Biochemist: Which surface of the target does the binder cover?

Structural biologist: The target is a Bacteroidota transposase, possibly just one domain. Our nanobody starts out across its N-terminal loop and neighbouring helices, also touching the C-terminal tail. Every structure here, and every gain, loss or tie, is a computed estimate, not a measurement.

Biochemist: Here are the sequences, with the nanobody numbered sequentially.

Target: MSKRIFDEPFKRMALDLAHARGSIKDVAIELGISSNLLSKWKEREGIAKADTTSLSEDQQLIRKLQKELKEAQLERLRVSGLSMIIIL

Starting binder: QVQLVESGGGLVQAGGSLRLSCAVSGRTSSIVTMGWFRQAPGKEREFVATIVLKYSYLLYADSVKGRFTISRDTAKNMVFLQMNSLKIEDTALYYCAVRKREPGSSPDSDGLEYYWGQGTQVTVSS

Predicted structure:
């Protein structure tokens, strides 16, 4: 289970800014976070919306497993001893 | 280039308080965040707290929420860490850190680079 560094109001602010400006990179720079992290937050928001409207049970399982695979890859980076500094 | 000087560390009993200070000087334009990290012997350096300057947004590690408060003096380019209710596990070398936008930096950093102070020791005894 990965630890959460960012609270939900911070994530919401970041997504609202990215939407308003149309640039994940510019917003990530201003917030001092990685653009990959902000992209991941945006992708998760899109998946959650799609899950409620159109996906079969099998498709939802596939998306869940893909999401868990991405999380495991990020967790590997955190265990390296430098991943927390890179994110922030 | 930018320089960071920490002060305020020391020896304190568990339950006590300390206030760390960091003076930031030199090339301070384009600083994006100011904050604190810490490293205990034999452990990896870990995040403690940061201020995202543009929005004055404060972020804390879960282990210090409610006990530590980060603040800054904009006019003097100083950042502070008020540490209350100190625990033995808070014992570490505390580093002031800034992230600064540097065009032409490594792609891994998204154009942002960390700059670090020398660290100030905080030792909490029982």
């Amino acid at each position: 289970m990965s630890k959460r560094i960012f609270d939900e109001p911070f994530k919401r602010m970041a997504l609202d800014l990215a939407h308003a400006r149309g640039s994940i990179k510019d917003v990530a720079i201003e917030l001092g976070i990685s653009s990959n992290l902000l992209s991941k937050w945006k992708e998760r928001e899109g998946i959650a919306k799609a899950d409620t409207t159109s996906l079969s049970e099998d498709q939802q399982l596939i998306r869940k497993l893909q999401k868990e695979l991405k999380e495991a890859q990020l967790e590997r980076l955190r265990v390296s001893g430098l991943s927390m500094i890179i994110i922030l | 280039q930018v320089q960071l000087v920490e002060s305020g560390g020391g020896l304190v009993q568990a339950g006590g308080s300390l206030r760390l200070s960091c003076a930031v000087s030199g090339r301070t334009s384009s600083i994006v965040t100011m904050g604190w990290f810490r490293q205990a012997p034999g452990k990896e350096r870990e995040f403690v707290a940061t201020i995202v300057l543009k929005y004055s947004y404060l972020l804390y590690a879960d282990s210090v929420k409610g006990r530590f408060t980060i603040s800054r003096d904009t006019a003097k380019n100083m950042v502070f860490l008020q540490m209350n209710s100190l625990k033995i596990e808070d014992t570490a070398l505390y580093y002031c850190a800034v992230r600064k936008r540097e065009p032409g930096s490594s792609p891994d950093s998204d154009g942002l680079e960390y700059y670090w102070g020398q660290g100030t020791q905080v030792t909490v005894s029982s």

Each trial alters the best design so far, the template. What does trial 1 do, with Y57L, D108R and Y114N?

Structural biologist: It ranks worse. In CDR2, Y57 lies against the target's D7, F10 and M13, hydrogen-bonding to D7 and the F10 backbone. In CDR3, Y114 binds the tail, which D108 only grazes. Leucine cannot supply Y57's hydrogen bonds, but the variant has no reliable pose to confirm a cause.

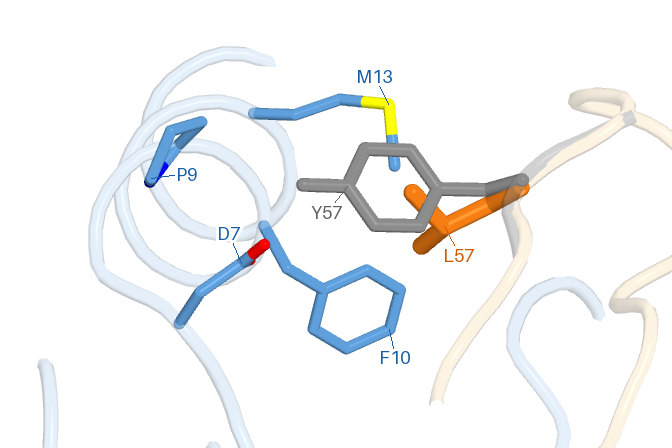
Y57L overlaid on the template's pose near D7, F10 and M13, with the old side chain gray, the new orange and target residues blue. In every panel, a dashed line is a polar contact in that particular model; only those that persist from model to model count as bonds in the text.

Biochemist: Trial 2 combines V32F, Y57L and L59D.

Structural biologist: Predicted binding is reduced, and the placement is uncertain. V32 in CDR1 hardly reaches the target, whereas L59 in CDR2 rests on its F6 and F10. Aspartate would put a charge against those rings, plausibly adding to the cost of losing Y57.

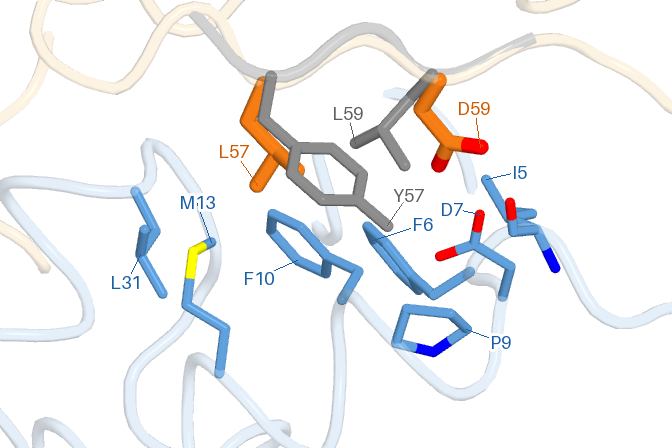
Y57L and L59D superimposed on the template's pose near F6, D7 and F10.

Biochemist: And T33K, Y55H and Y57D in trial 3?

Structural biologist: Worse again, with no dependable pose. T33 in CDR1 is peripheral, but the binder's Y55 covers the target's M13, L17 and L31 and hydrogen-bonds to R21 and E30. Smaller, more polar replacements for both tyrosines probably leave that nonpolar patch poorly covered.

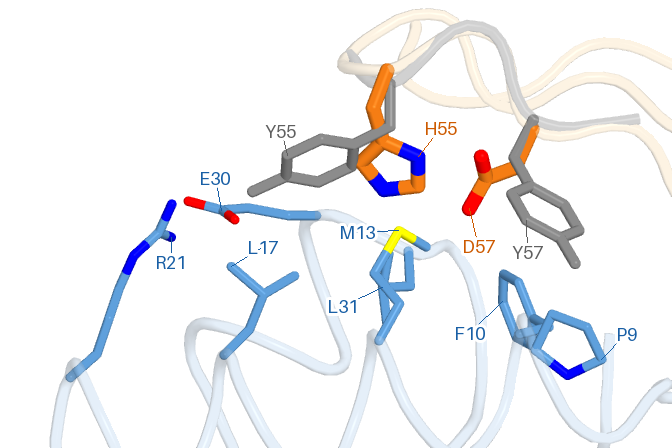
Y55H and Y57D overlaid on the template's pose near F10, M13 and L17.

Biochemist: Trial 4 tries T33M, V52Y, R99I and L112M.

Structural biologist: This ranks worse too. V52 in CDR2 fits against the target's F10 and L31, where tyrosine may be too large. In CDR3, R99 hydrogen-bonds to the backbone of G32 and L88, and L112 covers I29 and G32. The variant docks ambiguously, so blame is hard to assign.

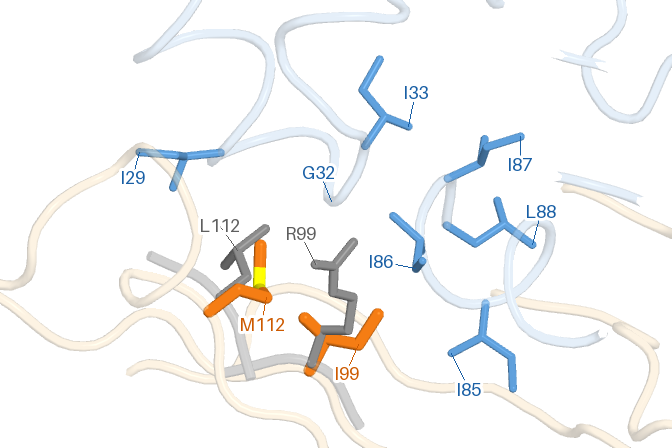
R99I and L112M placed on the template's pose near I29, G32 and L88.

Biochemist: What about V52I with R99Q, trial 5?

Structural biologist: Predicted binding drops. Isoleucine adds bulk beside the target's F10 and L31, and glutamine shortens the reach toward G32 and L88. Either could matter, and no convincing pose emerges.

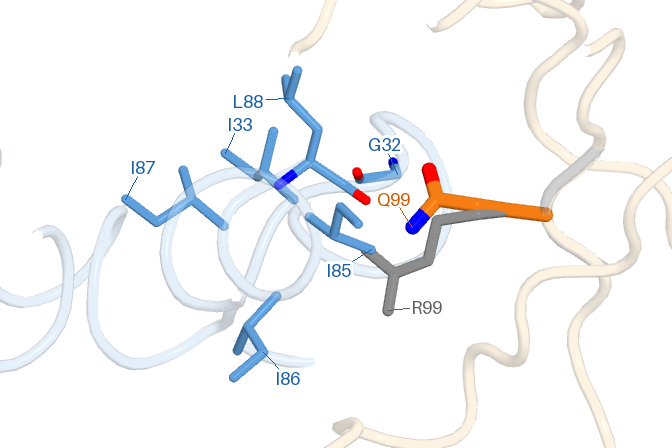
R99Q overlaid on the template's pose near G32 and L88.

Biochemist: Trial 6 brings L58P and G104N.

Structural biologist: It ranks better and becomes the template. Neither position, in CDR2 and CDR3 respectively, touches the target steadily before or after, so contacts don't explain it. Both swaps restrict backbone freedom, which might steady the loops.

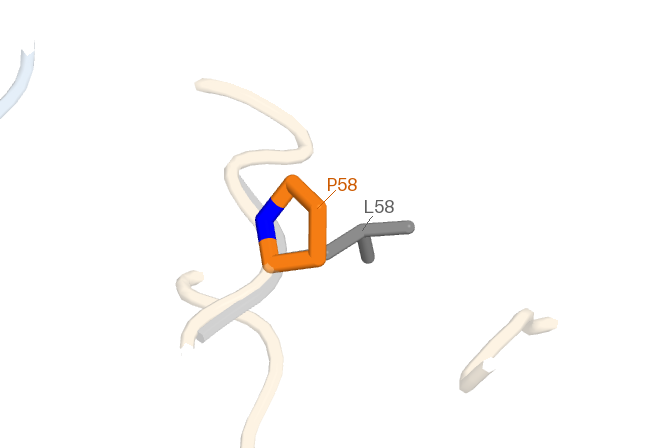
L58P, with no target residue near enough to draw.

Biochemist: Trial 7 is Y55W and Y57L.

Structural biologist: It ranks far worse, and the model cannot settle on a pose. Both replacements are hydrophobic, but they remove the hydroxyls available to the target's D7, R21 and E30. Tryptophan may also crowd its site.

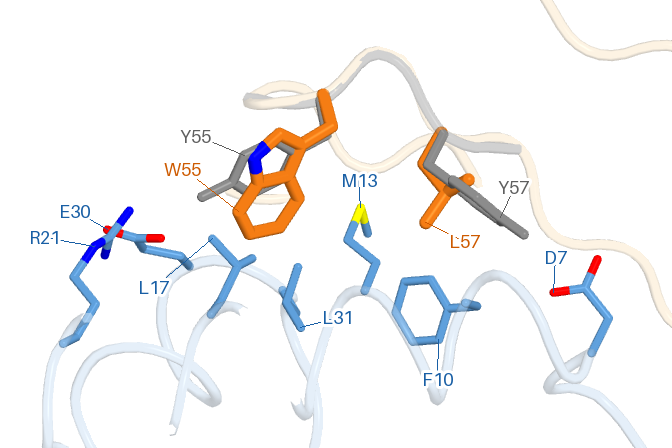
Y55W and Y57L superimposed on the template's pose near D7, M13, R21 and E30.

Biochemist: Suppose those positions turn positive, with Y55R and Y57K in trial 8?

Structural biologist: Predicted binding is greatly reduced, without a trustworthy pose. The target's E30 and D7 might seem to invite positive charges, but flexible, charged chains are probably poor substitutes for rings over F10, M13 and L17.

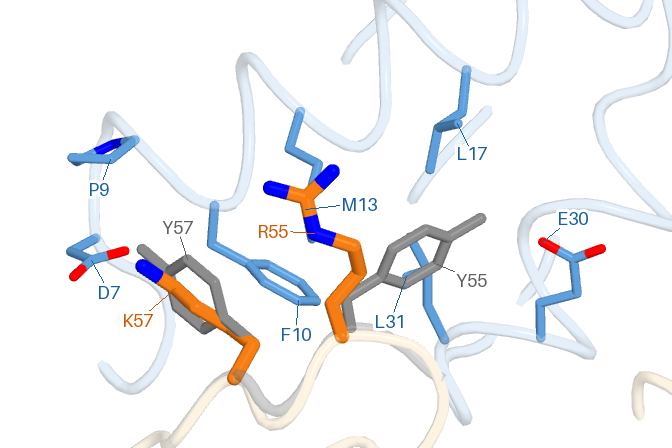
Y55R and Y57K overlaid on the template's pose near D7, F10, M13 and E30.

Biochemist: How do T33P, L59Y and R101K fare in trial 9?

Structural biologist: Far worse, with the binding mode unresolved. Tyrosine may overfill L59's place against the target's F6 and F10, lysine may alter how CDR3's R101 rests on I29, and proline could distort CDR1.

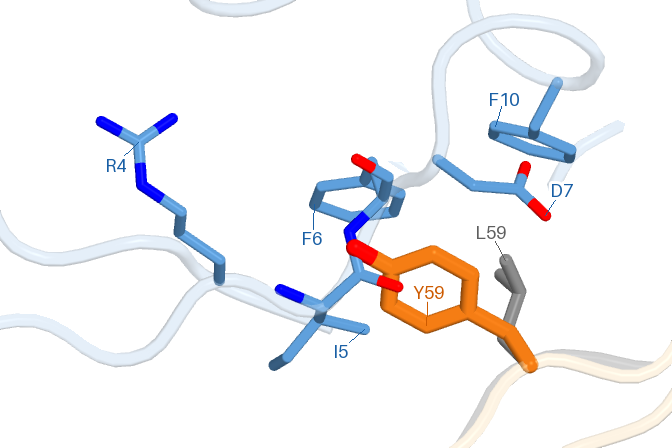
L59Y placed on the template's pose near F6 and F10.

Biochemist: Trial 10 pairs V52I with K100R.

Structural biologist: It ranks worse, and its pose is doubtful. K100 in CDR3 has no lasting target contact, so I suspect a tight fit for residue 52 against the target's F10 and L31. Still, V52I is never tested alone.

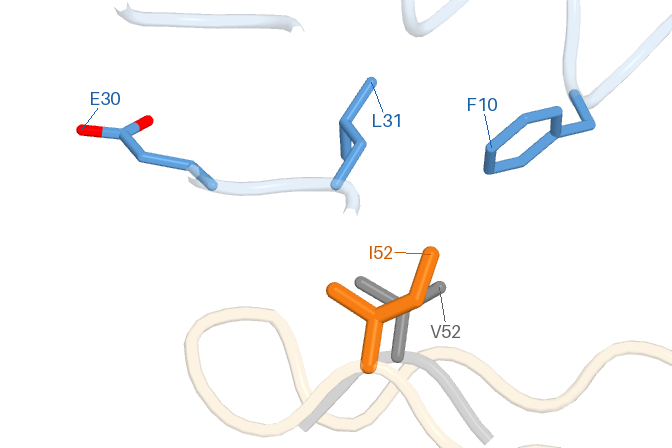
V52I beside F10, E30 and L31.

Biochemist: Trial 11 changes CDR3 with R99N, S106P and Y114E.

Structural biologist: Predicted binding is improved, giving a new template, and the pose shifts. Positions 99 and 114 release the target's L88; N99 keeps the G32 backbone hydrogen bond, and E114 meets M1. Framework residues F37 and F47 gain S2 and R4, and Y55 now packs against E30, though D110 loses its bond to the S35 backbone. Position 106 stays off the target. The move toward the N-terminus may explain the gain.

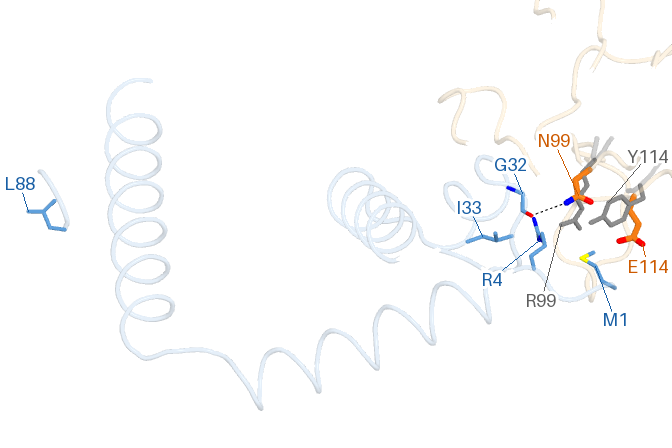
R99N and Y114E near M1, R4, G32 and L88.

Biochemist: Then trial 12, N99R and K100A?

Structural biologist: It ranks better, and both are carried forward. The restored arginine keeps the G32 bond and lies along the target's R4 despite their like charges, while the binder's D110 gains a hydrogen bond to S35. The added packing may help, but so may A100, even without touching the target.

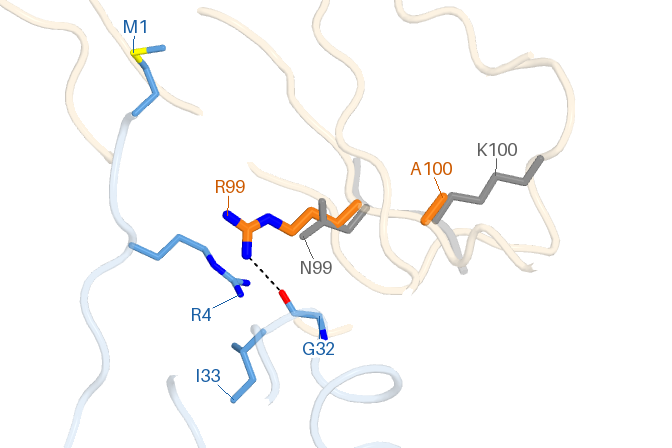
N99R and K100A with M1, R4 and G32.

Biochemist: Trial 13 makes R99K and L112V.

Structural biologist: Predicted binding falls sharply. Lysine retains the G32 bond and the like charge beside the target's R4, but loses the packing there. Valine reaches I29 but no longer G32. Elsewhere, F47 to I5, T50 to R4 and D110 to S35 are lost, though the binder's D62 picks up I5. Even conservative swaps seem able to loosen this interface.

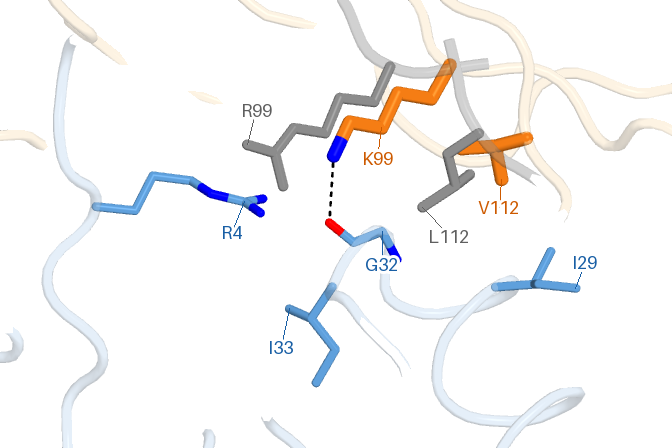
R99K and L112V near R4, I29 and G32.

Biochemist: What happens with R99E and D110N in trial 14?

Structural biologist: The design ranks far worse. Yet E99 forms a salt bridge with the target's R4 and engages M1, and N110 keeps S34 and S35 while adding a bond to the I33 backbone. Position 99 does lose its G32 bond and its packing against R4, but the contacts don't readily explain so large a drop.

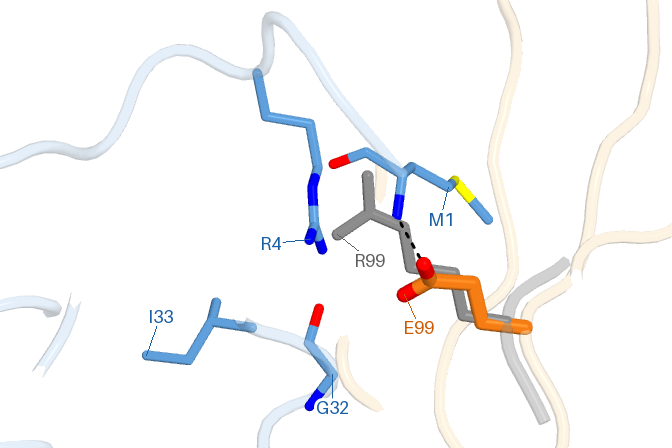
R99E beside M1, R4 and G32.

Biochemist: Trial 15 has S56D, R99H, E102R and S105P.

Structural biologist: It ranks better and takes over as the template. H99 gives up the G32 bond but rests against the target's M1 and R4, probably with less repulsion, since histidine is mostly neutral. The binder's P107 backbone bonds to K25 and L112 gains I33, while T50 to R4 and D110 to S35 disappear. The other swaps make no stable contact, yet could share the credit.

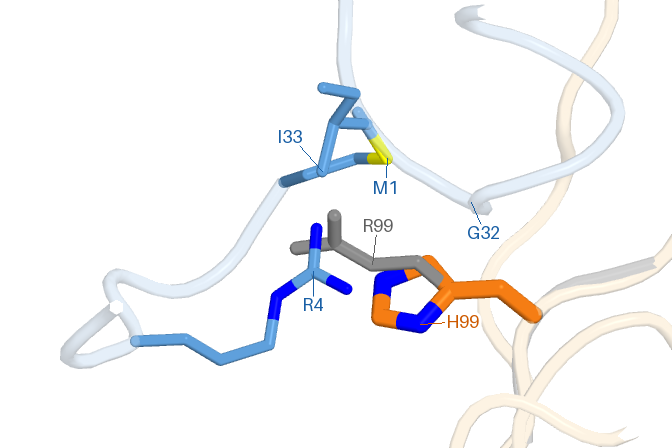
R99H beside M1, R4 and G32.

Biochemist: And trial 16, T33N with H99E?

Structural biologist: Predicted binding is much reduced. Position 33 still only brushes the target. E99 keeps M1 but leaves R4, and L112 loses M1, I29 and I33. New contacts from the binder's F37, T50 and E114 apparently cannot offset that lost packing.

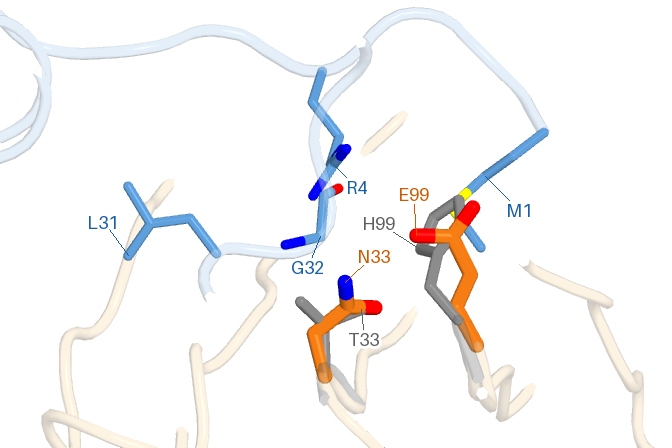
H99E and T33N near M1, R4, L31 and G32.

Biochemist: Trial 17 uses Y55M, Y57F, L59I and L112I.

Structural biologist: It ranks far worse, with no well-defined pose. The side chains remain hydrophobic, but both tyrosine hydroxyls go, and the isoleucines branch differently against the target's F6, F10 and I29. Greasiness alone seems insufficient.

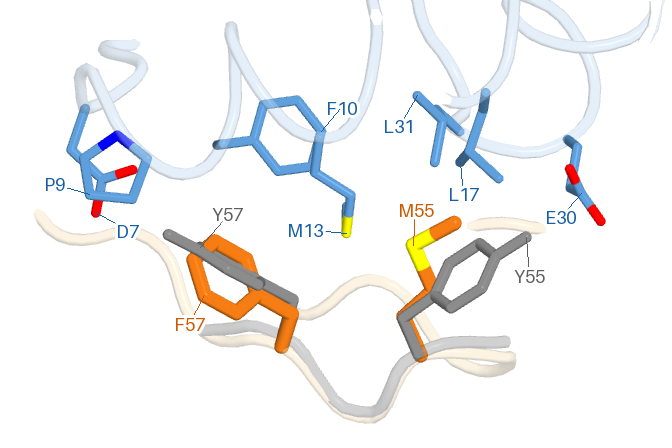
Y55M and Y57F overlaid on the template's pose near D7, F10, M13 and E30.

Biochemist: Which design comes out best?

Structural biologist: The one from trial 15, which ranks far better than the start and has a confidently predicted interface. It carries S56D, L58P, R99H, K100A, E102R, G104N, S105P, S106P and Y114E.

Its sequence: QVQLVESGGGLVQAGGSLRLSCAVSGRTSSIVTMGWFRQAPGKEREFVATIVLKYDYPLYADSVKGRFTISRDTAKNMVFLQMNSLKIEDTALYYCAVHARRPNPPPDSDGLEEYWGQGTQVTVSS

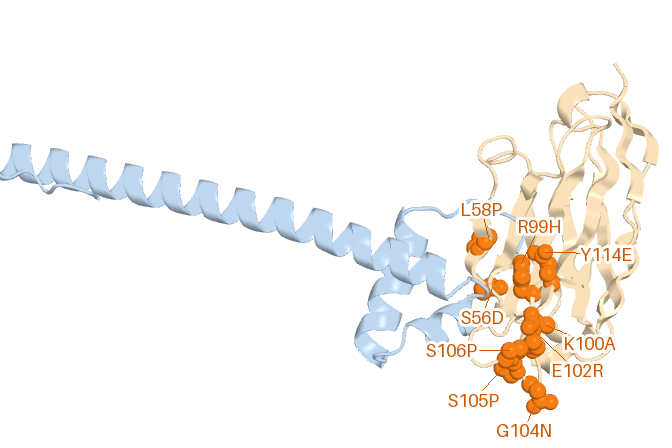
The final complex, with the target pale blue, the binder pale orange and side chains differing from the start as orange spheres.

Biochemist: So what does this target want from a binder?

Structural biologist: The predictions favor tyrosines at 55 and 57, covering the target's nonpolar patch of F10, M13, L17 and L31 while bonding to D7, R21 and E30. Alongside them, they favor compact V52, leucine at 59 and K54's salt bridge to E30. In CDR3, they favor leucine at 112 over I29, G32 and I33, a side chain at 99 that packs against R4, such as histidine, and E114 bonding to S2. Framework F37, F47 and W116 complete the hold on the N-terminus.

They argue against replacing the tyrosines, enlarging residue 52, shortening 112 or putting glutamate at 99, however attractive its salt bridge looks. Prolines at loop positions off the interface accompany several gains. Since every trial combines swaps, each single-residue preference remains an inference.